Reshaping a nanobody's interface with a HicA toxin

A surface that mixes exposed backbone, hydrophobic side chains and positive charge asks a binder for several kinds of chemistry at once. That was the problem posed by a site on a type II toxin-antitoxin system HicA family toxin from Chloroflexota, where a helix bearing glycines, arginines and aliphatic residues lies beside a patch of beta strands. All structures and binding effects described here were computed, not measured.

Target sequence: MSRLPLCSSAEIVRALQRAGFRKAHSSGSHQTMEKQIGGRTITTVVPLGKREVPRGTLRGILRLAEMSQVEFRKHLRS

Starting nanobody: QVQLQESGGGLVQAGGSLRLSCAASGSTSRIKLMGWYRQAPGKQREFVAISFLNVQLPAGSVKGRFTISRDNAKNTVYLQMNSLEPEDTAVYYCNVFVGDPDYWGQGTQVTVSA

Predicted complex (target, then binder):
């Protein structure tokens, strides 16, 4: 059983913003999100317009964001 | 299970180019992202480039010099490395993510001489 919730595109973007990411390039179907840490940029990508992002995709988003599931859940609720 | 076959590493003079390849086989239908990391002696493994959701994301330190591409039909990811510098010297690892777990190649040495 997956421990990640089913999230919309908007919920994921908001949670990443709360974690310090900001929106960067957008292609209409995807939103690149960036965060600066110690002179390097962490980048991830969120598919736009989804009421329900597949959990496997969300795991990929978080992996690129260098964010644990615990940290992500905190930002879903904050 | 996913098996990874890396190739293309070697020794090159500064300013030169190399192309790395990584072919994935086995249970490839769940692959979410494919990419490259590197580790220089005494340093932590660092992000180089990834292909995710049809978006190609090079690290800022290699943007403009390295290009990642992906052939989904062959489940193969490529790293074209141009304008190589001695600081690019590292073991380059292919990485494939299928939603948990990650799969890593054995690594291929890239050495850039001055």
């Amino acid at each position: 059983m997956s421990r990640l919730p089913l999230c919309s595109s908007a919920e994921i973007v908001r949670a990443l913003q709360r974690a310090g990411f900001r929106k960067a390039h957008s292609s209409g179907s995807h939103q690149t999100m960036e965060k600066q840490i110690g002179g390097r940029t962490i980048t991830t990508v969120v598919p736009l317009g989804k009421r329900e992002v597949p959990r496997g995709t969300l795991r990929g988003i978080l992996r690129l964001a260098e964010m644990s599931q615990v940290e992500f859940r905190k930002h879903l609720r904050s | 299970q996913v098996q990874l076959q890396e190739s293309g590493g070697g020794l090159v003079q500064a300013g030169g180019s190399l192309r790395l390849s990584c072919a994935a086989s086995g249970s490839t239908s769940r692959i979410k992202l494919m990419g490259w990391y590197r580790q220089a002696p005494g340093k932590q493994r660092e992000f180089v480039a990834i292909s995710f959701l049809n978006v190609q994301l090079p690290a800022g330190s290699v943007k403009g010099r390295f290009t990642i591409s992906r052939d989904n039909a062959k489940n193969t990811v490529y790293l074209q490395m141009n304008s190589l510098e001695p600081e690019d010297t590292a073991v380059y690892y292919c990485n494939v993510f299928v939603g948990d777990p990650d799969y890593w190649g054995q690594g291929t040495q890239v050495t850039v001489s001055a």

Residues are numbered sequentially along each chain, not by an antibody scheme. Initially, the binder's CDR2 spanned the target's strands and helix, while CDR1, CDR3 and framework Tyr37 met the helix.

Round 1 tested L57I+G99K. Binder Leu57 in CDR2 rested against target Thr43 and Val45, and Gly99 in CDR3 grazed target Arg59. When binding was computed, the pair neither helped nor hurt appreciably, so the starting design remained the running best. Ile57 kept the same partners, as might be expected of an isomer, while Lys99 lay against Arg59, where repulsion may have offset the added contact.

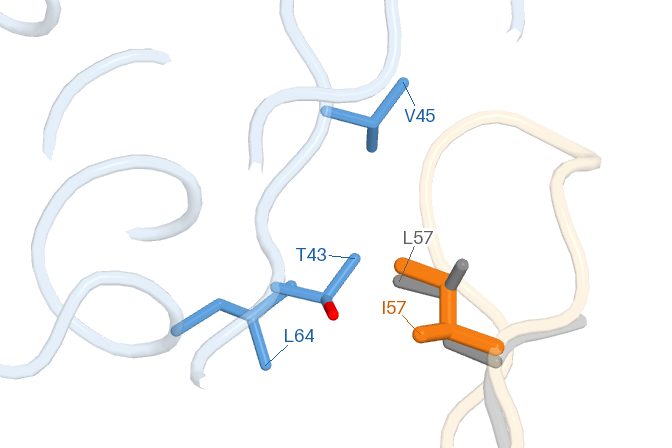
L57I beside target Thr43, Val45 and Leu64, with the old side chain gray, the new one orange and target residues blue. The close-ups each come from a single predicted structure, whose polar contacts are dashed; the description keeps to bonds found in a majority of the models.

Round 2 tried F52H+L57I, pairing the same change over the strands with one at CDR2 Phe52, whose ring covered target Gly60, Ile61 and Leu64. Given these substitutions, the binder was expected to bind worse, and they were dropped. His52 kept those neighbors and added target Val45, while Ile57 touched only Thr43. The more polar ring probably suited this hydrophobic patch less well.

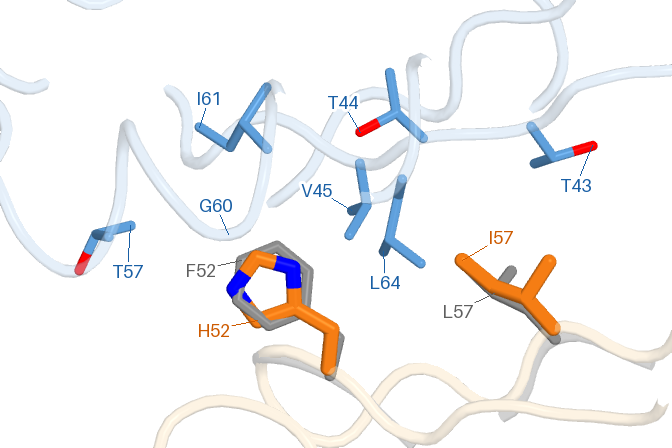
F52H+L57I with target Thr43, Val45, Gly60, Ile61 and Leu64.

Round 3 introduced K32H+F52A. In the binder, CDR1 Lys32 leaned on target Gly56, and Phe52 sat farther along that helix. Upon substitution, the complex was predicted to form far less readily. No reliable binding arrangement emerged, so there were no contacts to inspect, though trading a phenyl ring for a methyl side chain plausibly left a gap.

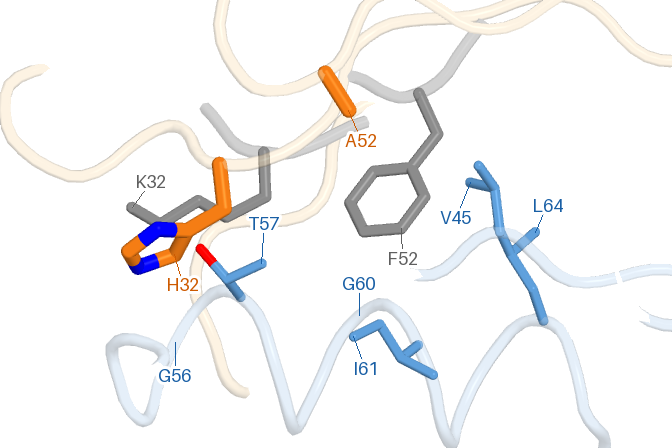
K32H+F52A with target Gly56, Gly60, Ile61 and Leu64.

Round 4 made K32E+Q56G, reversing the charge beside target Gly56 and trimming CDR2 Gln56, which had no lasting target contact. The pair appeared to improve predicted binding and became the running best. Glu32 still met target Gly56, and the binder's new glycine stayed out of contact. Binder Leu33 now reached target Arg63, Phe52 reached Val45, and binder Arg30 approached the like-charged target Arg59. Removing a lysine near an arginine-bearing helix may have helped, or glycine may have let CDR2 settle differently.

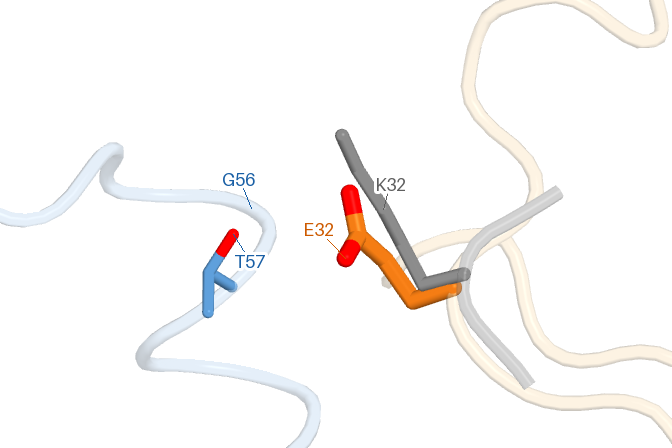
K32E beside target Gly56 and Thr57.

Round 5 tested F52V+D102Q. Binder Phe52 now bridged target Val45 and the helix, while CDR3 Asp102 formed a salt bridge with target Arg63. The variant was modelled as a far weaker binder than the running best and could not be placed with confidence. Valine has less reach and glutamine has no charge, so either could have been responsible.

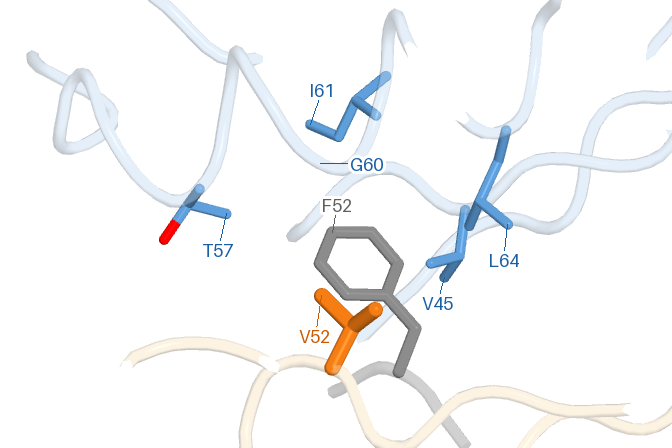
F52V with target Val45, Gly60, Ile61 and Leu64.

Round 6 combined E32L+G99D+P101T. Binder Glu32 touched target Gly56, Gly99 skimmed Arg59, and CDR3 Pro101 had no persistent partner. The variant was predicted to bind about as strongly and was not kept. Leu32 retained the Gly56 contact, while Asp99 and Thr101 held none. Binder Asp100 gained a salt bridge to target Arg59, and binder Arg30 no longer crowded that arginine. These seemingly favorable changes did not explain the flat result.

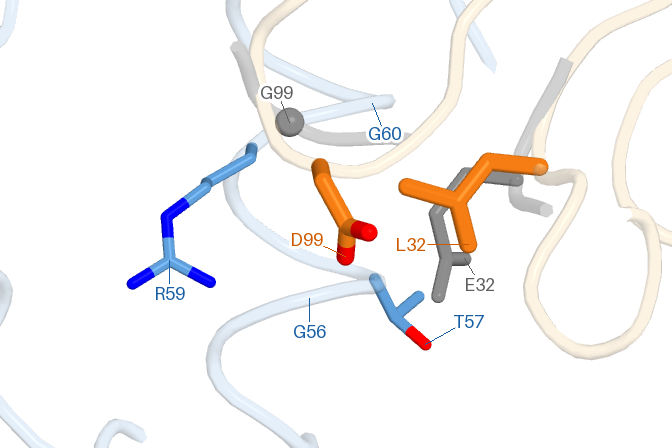
E32L+G99D near target Gly56, Thr57, Arg59 and Gly60.

Round 7 tried F52L+F97Y+G99L. Alongside Phe52 on its hydrophobic patch and Gly99 near target Arg59, this altered CDR3 Phe97, which lay across target Arg59, Gly60 and Arg63. On evaluation, the combination greatly hurt computed binding. The binder shifted: Leu52 kept the old partners, Tyr97 moved to target Gly56 and Arg59, and Leu99 found no steady contact. Glycine leaves a helix backbone exposed to flat rings, so disturbing both phenylalanines around Gly60 may have spoiled a close fit.

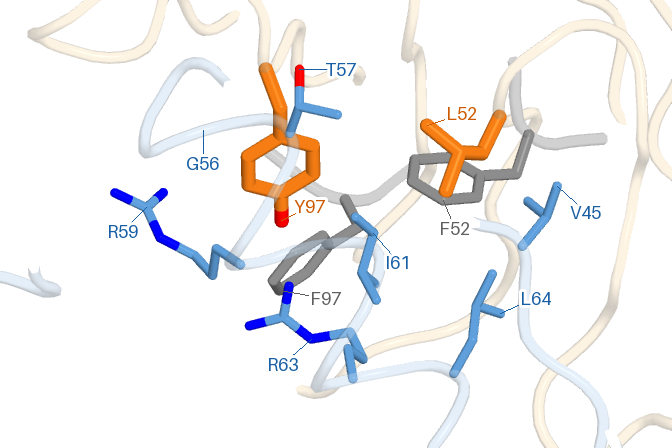
F52L+F97Y with target Val45, Gly56, Arg59, Arg63 and Leu64.

Round 8 made L33A+L53Q+D102W. CDR1 Leu33 touched target Arg63 and Leu64, CDR2 Leu53 nestled among target His30, Val45, Pro47 and Thr57, and Asp102 paired with Arg63. With these changes, the binder was expected to bind far worse. Its position on the target was uncertain. Putting an amide in a largely nonpolar niche and removing the arginine's counter-charge were both plausible costs.

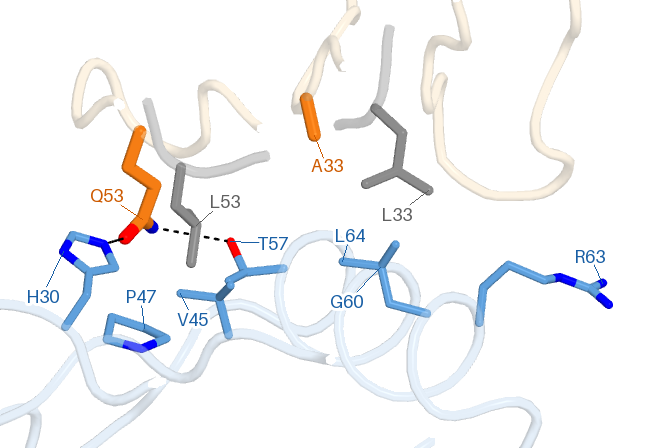
L33A+L53Q with target His30, Val45, Pro47, Arg63 and Leu64.

Round 9 introduced L33A+L57I+P58Y. Binder Leu33 lay against target Arg63 and Leu64, Leu57 at this stage touched only Val45, and CDR2 Pro58 had no regular partner. Upon these substitutions, the modelled complex formed more readily, and all three were carried forward. Ile57 contacted both target Thr43 and Val45, whereas Ala33 and Tyr58 made no sustained contact. Better packing on the strands may have contributed, but L57I had brought no evident gain in round 1, so the contacts left the cause unresolved.

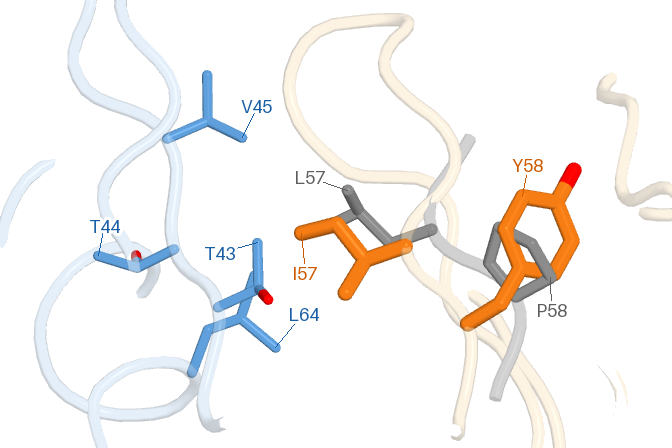
L57I+P58Y near target Thr43, Thr44, Val45 and Leu64.

Round 10 tested V55S+D102N. CDR2 Val55 rested on target Val45, and Asp102 held its salt bridge to target Arg63. The pair appeared to impair predicted binding severely. Ser55 hydrogen-bonded to target His30 and binder Asp100 paired with Arg59, but Asn102 only brushed Arg63, and binder Tyr37 lost its hydrogen bond to that arginine. The new polar contacts apparently could not replace the lost packing and the hold on Arg63.

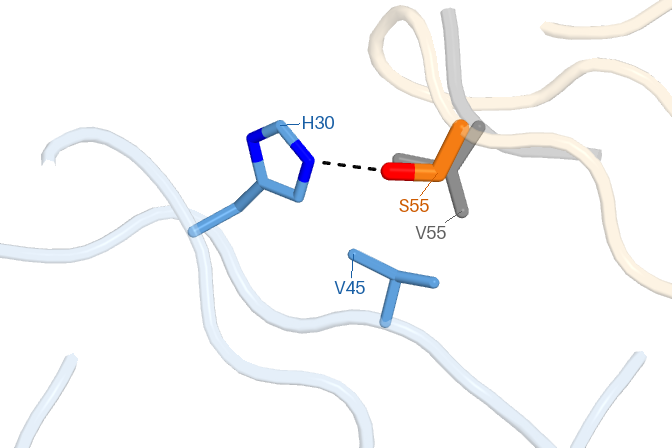
V55S beside target His30 and Val45.

Round 11 tried F52L+L53N, changing the adjacent CDR2 residues that shared target Val45 and reached the helix. The variant was computed to be a much weaker binder than the running best, with no dependable bound position. A smaller, more polar pair probably covered this hydrophobic surface poorly.

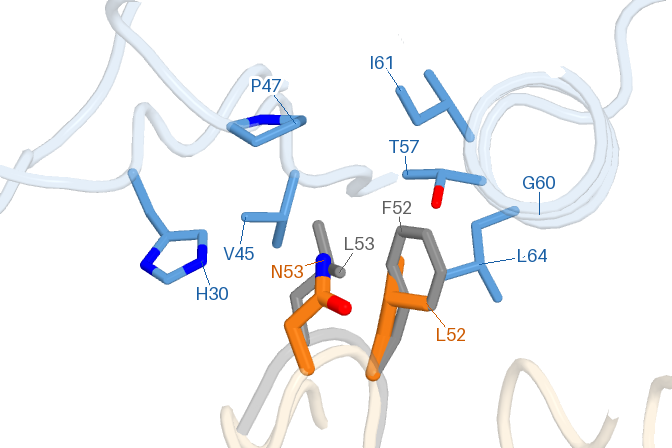
F52L+L53N laid onto the earlier design's pose, with target His30, Val45, Pro47, Ile61 and Leu64.

Round 12 made L53Y+F97M. Binder Leu53 occupied its niche between the strands and helix, and Phe97 covered target Arg59, Gly60 and Arg63. The variant was predicted to bind far less strongly. Tyr53 kept target Pro47 and Thr57 but lost His30 and Val45, and Met97 retained only Gly60. Both replacements offer ample nonpolar surface, which suggested that shape mattered too.

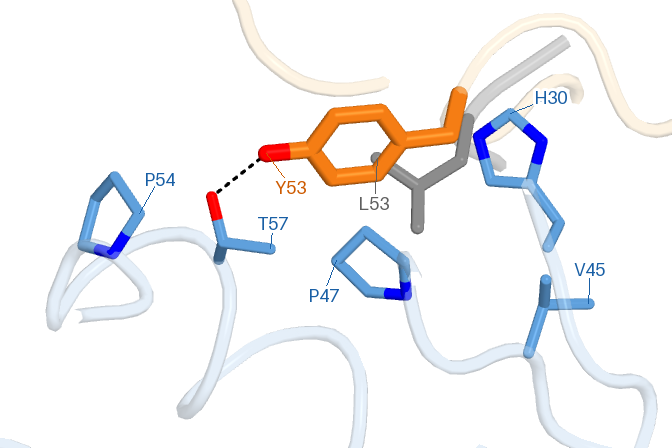
L53Y with target His30, Val45, Pro47 and Thr57.

Round 13 introduced F52W+F97S at the binder rings flanking target Gly60. Binding was computed for the pair, which hurt it greatly. Trp52 added target Thr57 to its contacts, but Ser97 scarcely reached Arg63. Binder Glu32, Tyr37 and Leu53 lost target Gly56, Arg63 and Thr57, respectively. Binder Phe47 met target Leu64 and binder Lys63 paired with target Glu34, yet neither these gains nor the larger ring seemed to make up for the losses.

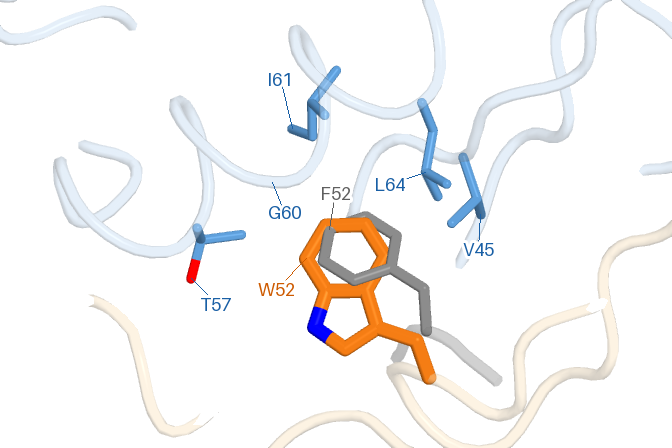
F52W with target Val45, Thr57, Gly60, Ile61 and Leu64.

Round 14 combined L53F+F97W+D102E, enlarging the binder's leucine by target Pro47, its ring over Gly60 and its acid at Arg63. So changed, the binder was expected to bind worse. Phe53 kept the leucine's partners and Glu102 kept the salt bridge, while Trp97 traded target Arg59 for Leu64. Binder Glu32 moved from target Gly56 to hydrogen-bond with Thr57, binder Ile57 lost Val45, and Asn95 lost its hydrogen bond to Arg63. Extra bulk may have displaced neighbors even though each residue's chemical class was preserved.

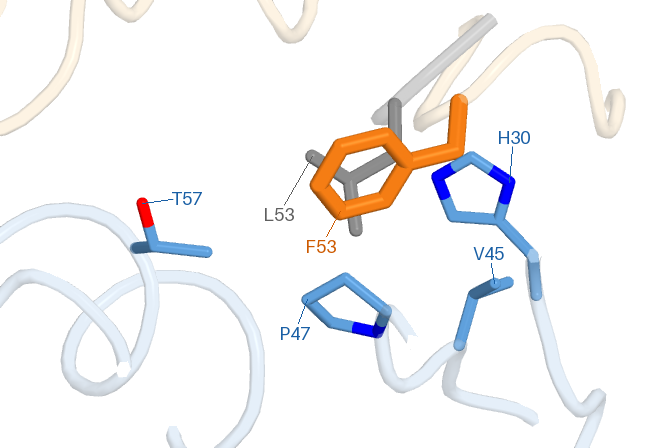
L53F among target His30, Val45, Pro47 and Thr57.

Round 15 tested E32I+P101G. Binder Glu32 lay against target Gly56, and Pro101 had no stable target contact. Upon this change, the complex was predicted to form more readily, giving a new running best. Ile32 touched the same glycine and Gly101 remained unengaged, so the contacts alone did not explain the gain. Isoleucine may have fitted the exposed helix better, or glycine may have relaxed CDR3 next to Asp102.

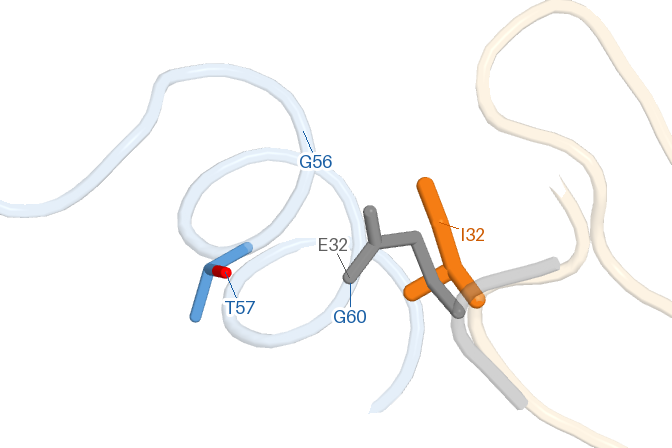
E32I near target Gly56, Thr57 and Gly60.

Round 16 tried I32L+N95Q. Binder Ile32 met target Gly56, and CDR3 Asn95 hydrogen-bonded to target Arg63. The variant was modelled as a weaker binder than the running best. Leu32 kept its contact, but Gln95 hardly touched Arg63, and the bond from binder Tyr37 disappeared. Since leucine had seemed tolerable in round 6, the longer amide was the likelier cause.

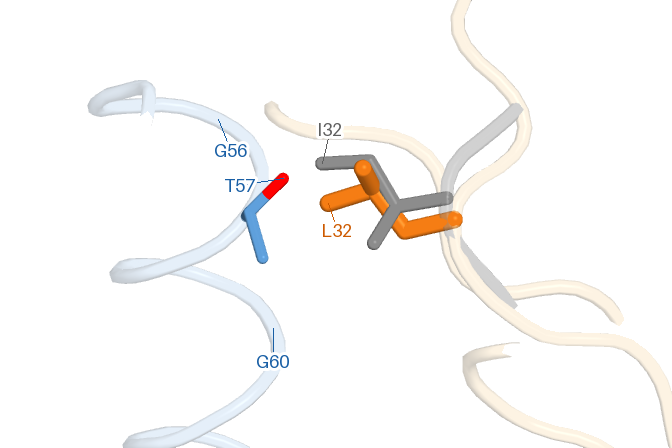
I32L near target Gly56, Thr57 and Gly60.

Round 17 made I32Q+V55Y+F97Y. Binder Ile32 sat on target Gly56, Val55 on His30 and Val45, and Phe97 across Arg59, Gly60 and Arg63. The variant was expected to bind much less strongly. Gln32 gained a hydrogen bond to the target Gly56 backbone, Tyr55 gained one to target Ser27, and binder Asp100 paired with Arg59. However, Tyr97 kept only Arg63, binder Tyr37 lost its bond, and Phe52 left Val45. Gains at the rim seemed unable to offset losses at the center.

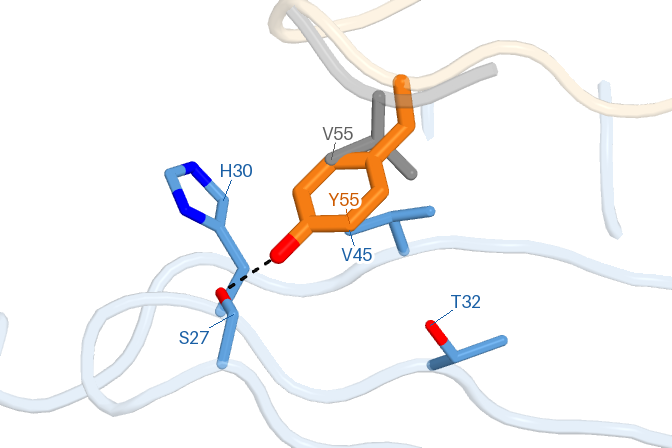
V55Y with target Ser27, His30, Thr32 and Val45.

Round 18 introduced I32N+N95E, again changing binder residues that met target Gly56 and Arg63. In the computed evaluation, the pair hurt binding greatly. Asn32 exchanged packing for a hydrogen bond to the Gly56 backbone, and Glu95 formed a salt bridge with Arg63, while binder Tyr37 lost its bond there. A longer, charged side chain may have upset the arrangement around an arginine already paired with Asp102, though the polar Asn32 could also have contributed.

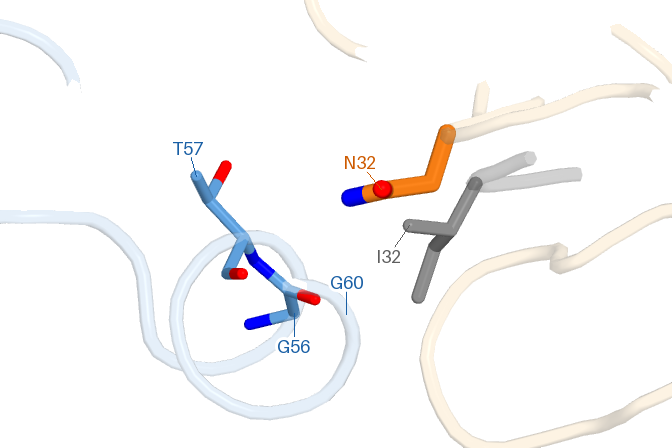
I32N near target Gly56, Thr57 and Gly60.

The overall best was the design from round 15, which carried K32I+L33A+Q56G+L57I+P58Y+P101G relative to the start. It was predicted to bind far better than the starting nanobody, with a confidently modelled interface.

Final sequence: QVQLQESGGGLVQAGGSLRLSCAASGSTSRIIAMGWYRQAPGKQREFVAISFLNVGIYAGSVKGRFTISRDNAKNTVYLQMNSLEPEDTAVYYCNVFVGDGDYWGQGTQVTVSA

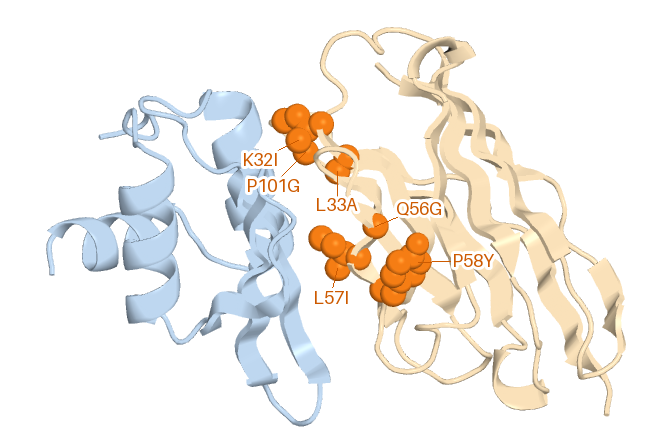
The final complex, with the target pale blue, the binder pale orange and side chains that differ from the start as orange spheres.

The predictions favored a binder with Phe52 and Phe97 around target Gly60, Leu53 among target His30, Val45, Pro47 and Thr57, and aliphatic Val55 and Ile57 on the strands. They also favored holding target Arg63 with a salt bridge from Asp102 and hydrogen bonds from Tyr37 and Asn95. Every variant that lost the Tyr37 bond fared worse. Because substitutions always came in groups, these preferences were inferred from patterns across rounds.

Room for predicted improvement lay around that core, in combinations that supplied Ile32, Ala33, Ile57, Tyr58 and glycines at binder positions 56 and 101. The predictions argued against shrinking, enlarging or adding polarity to the central hydrophobic residues, against lengthening Asn95 or neutralizing Asp102, and against accepting a new hydrogen bond or salt bridge at the expense of the existing fit.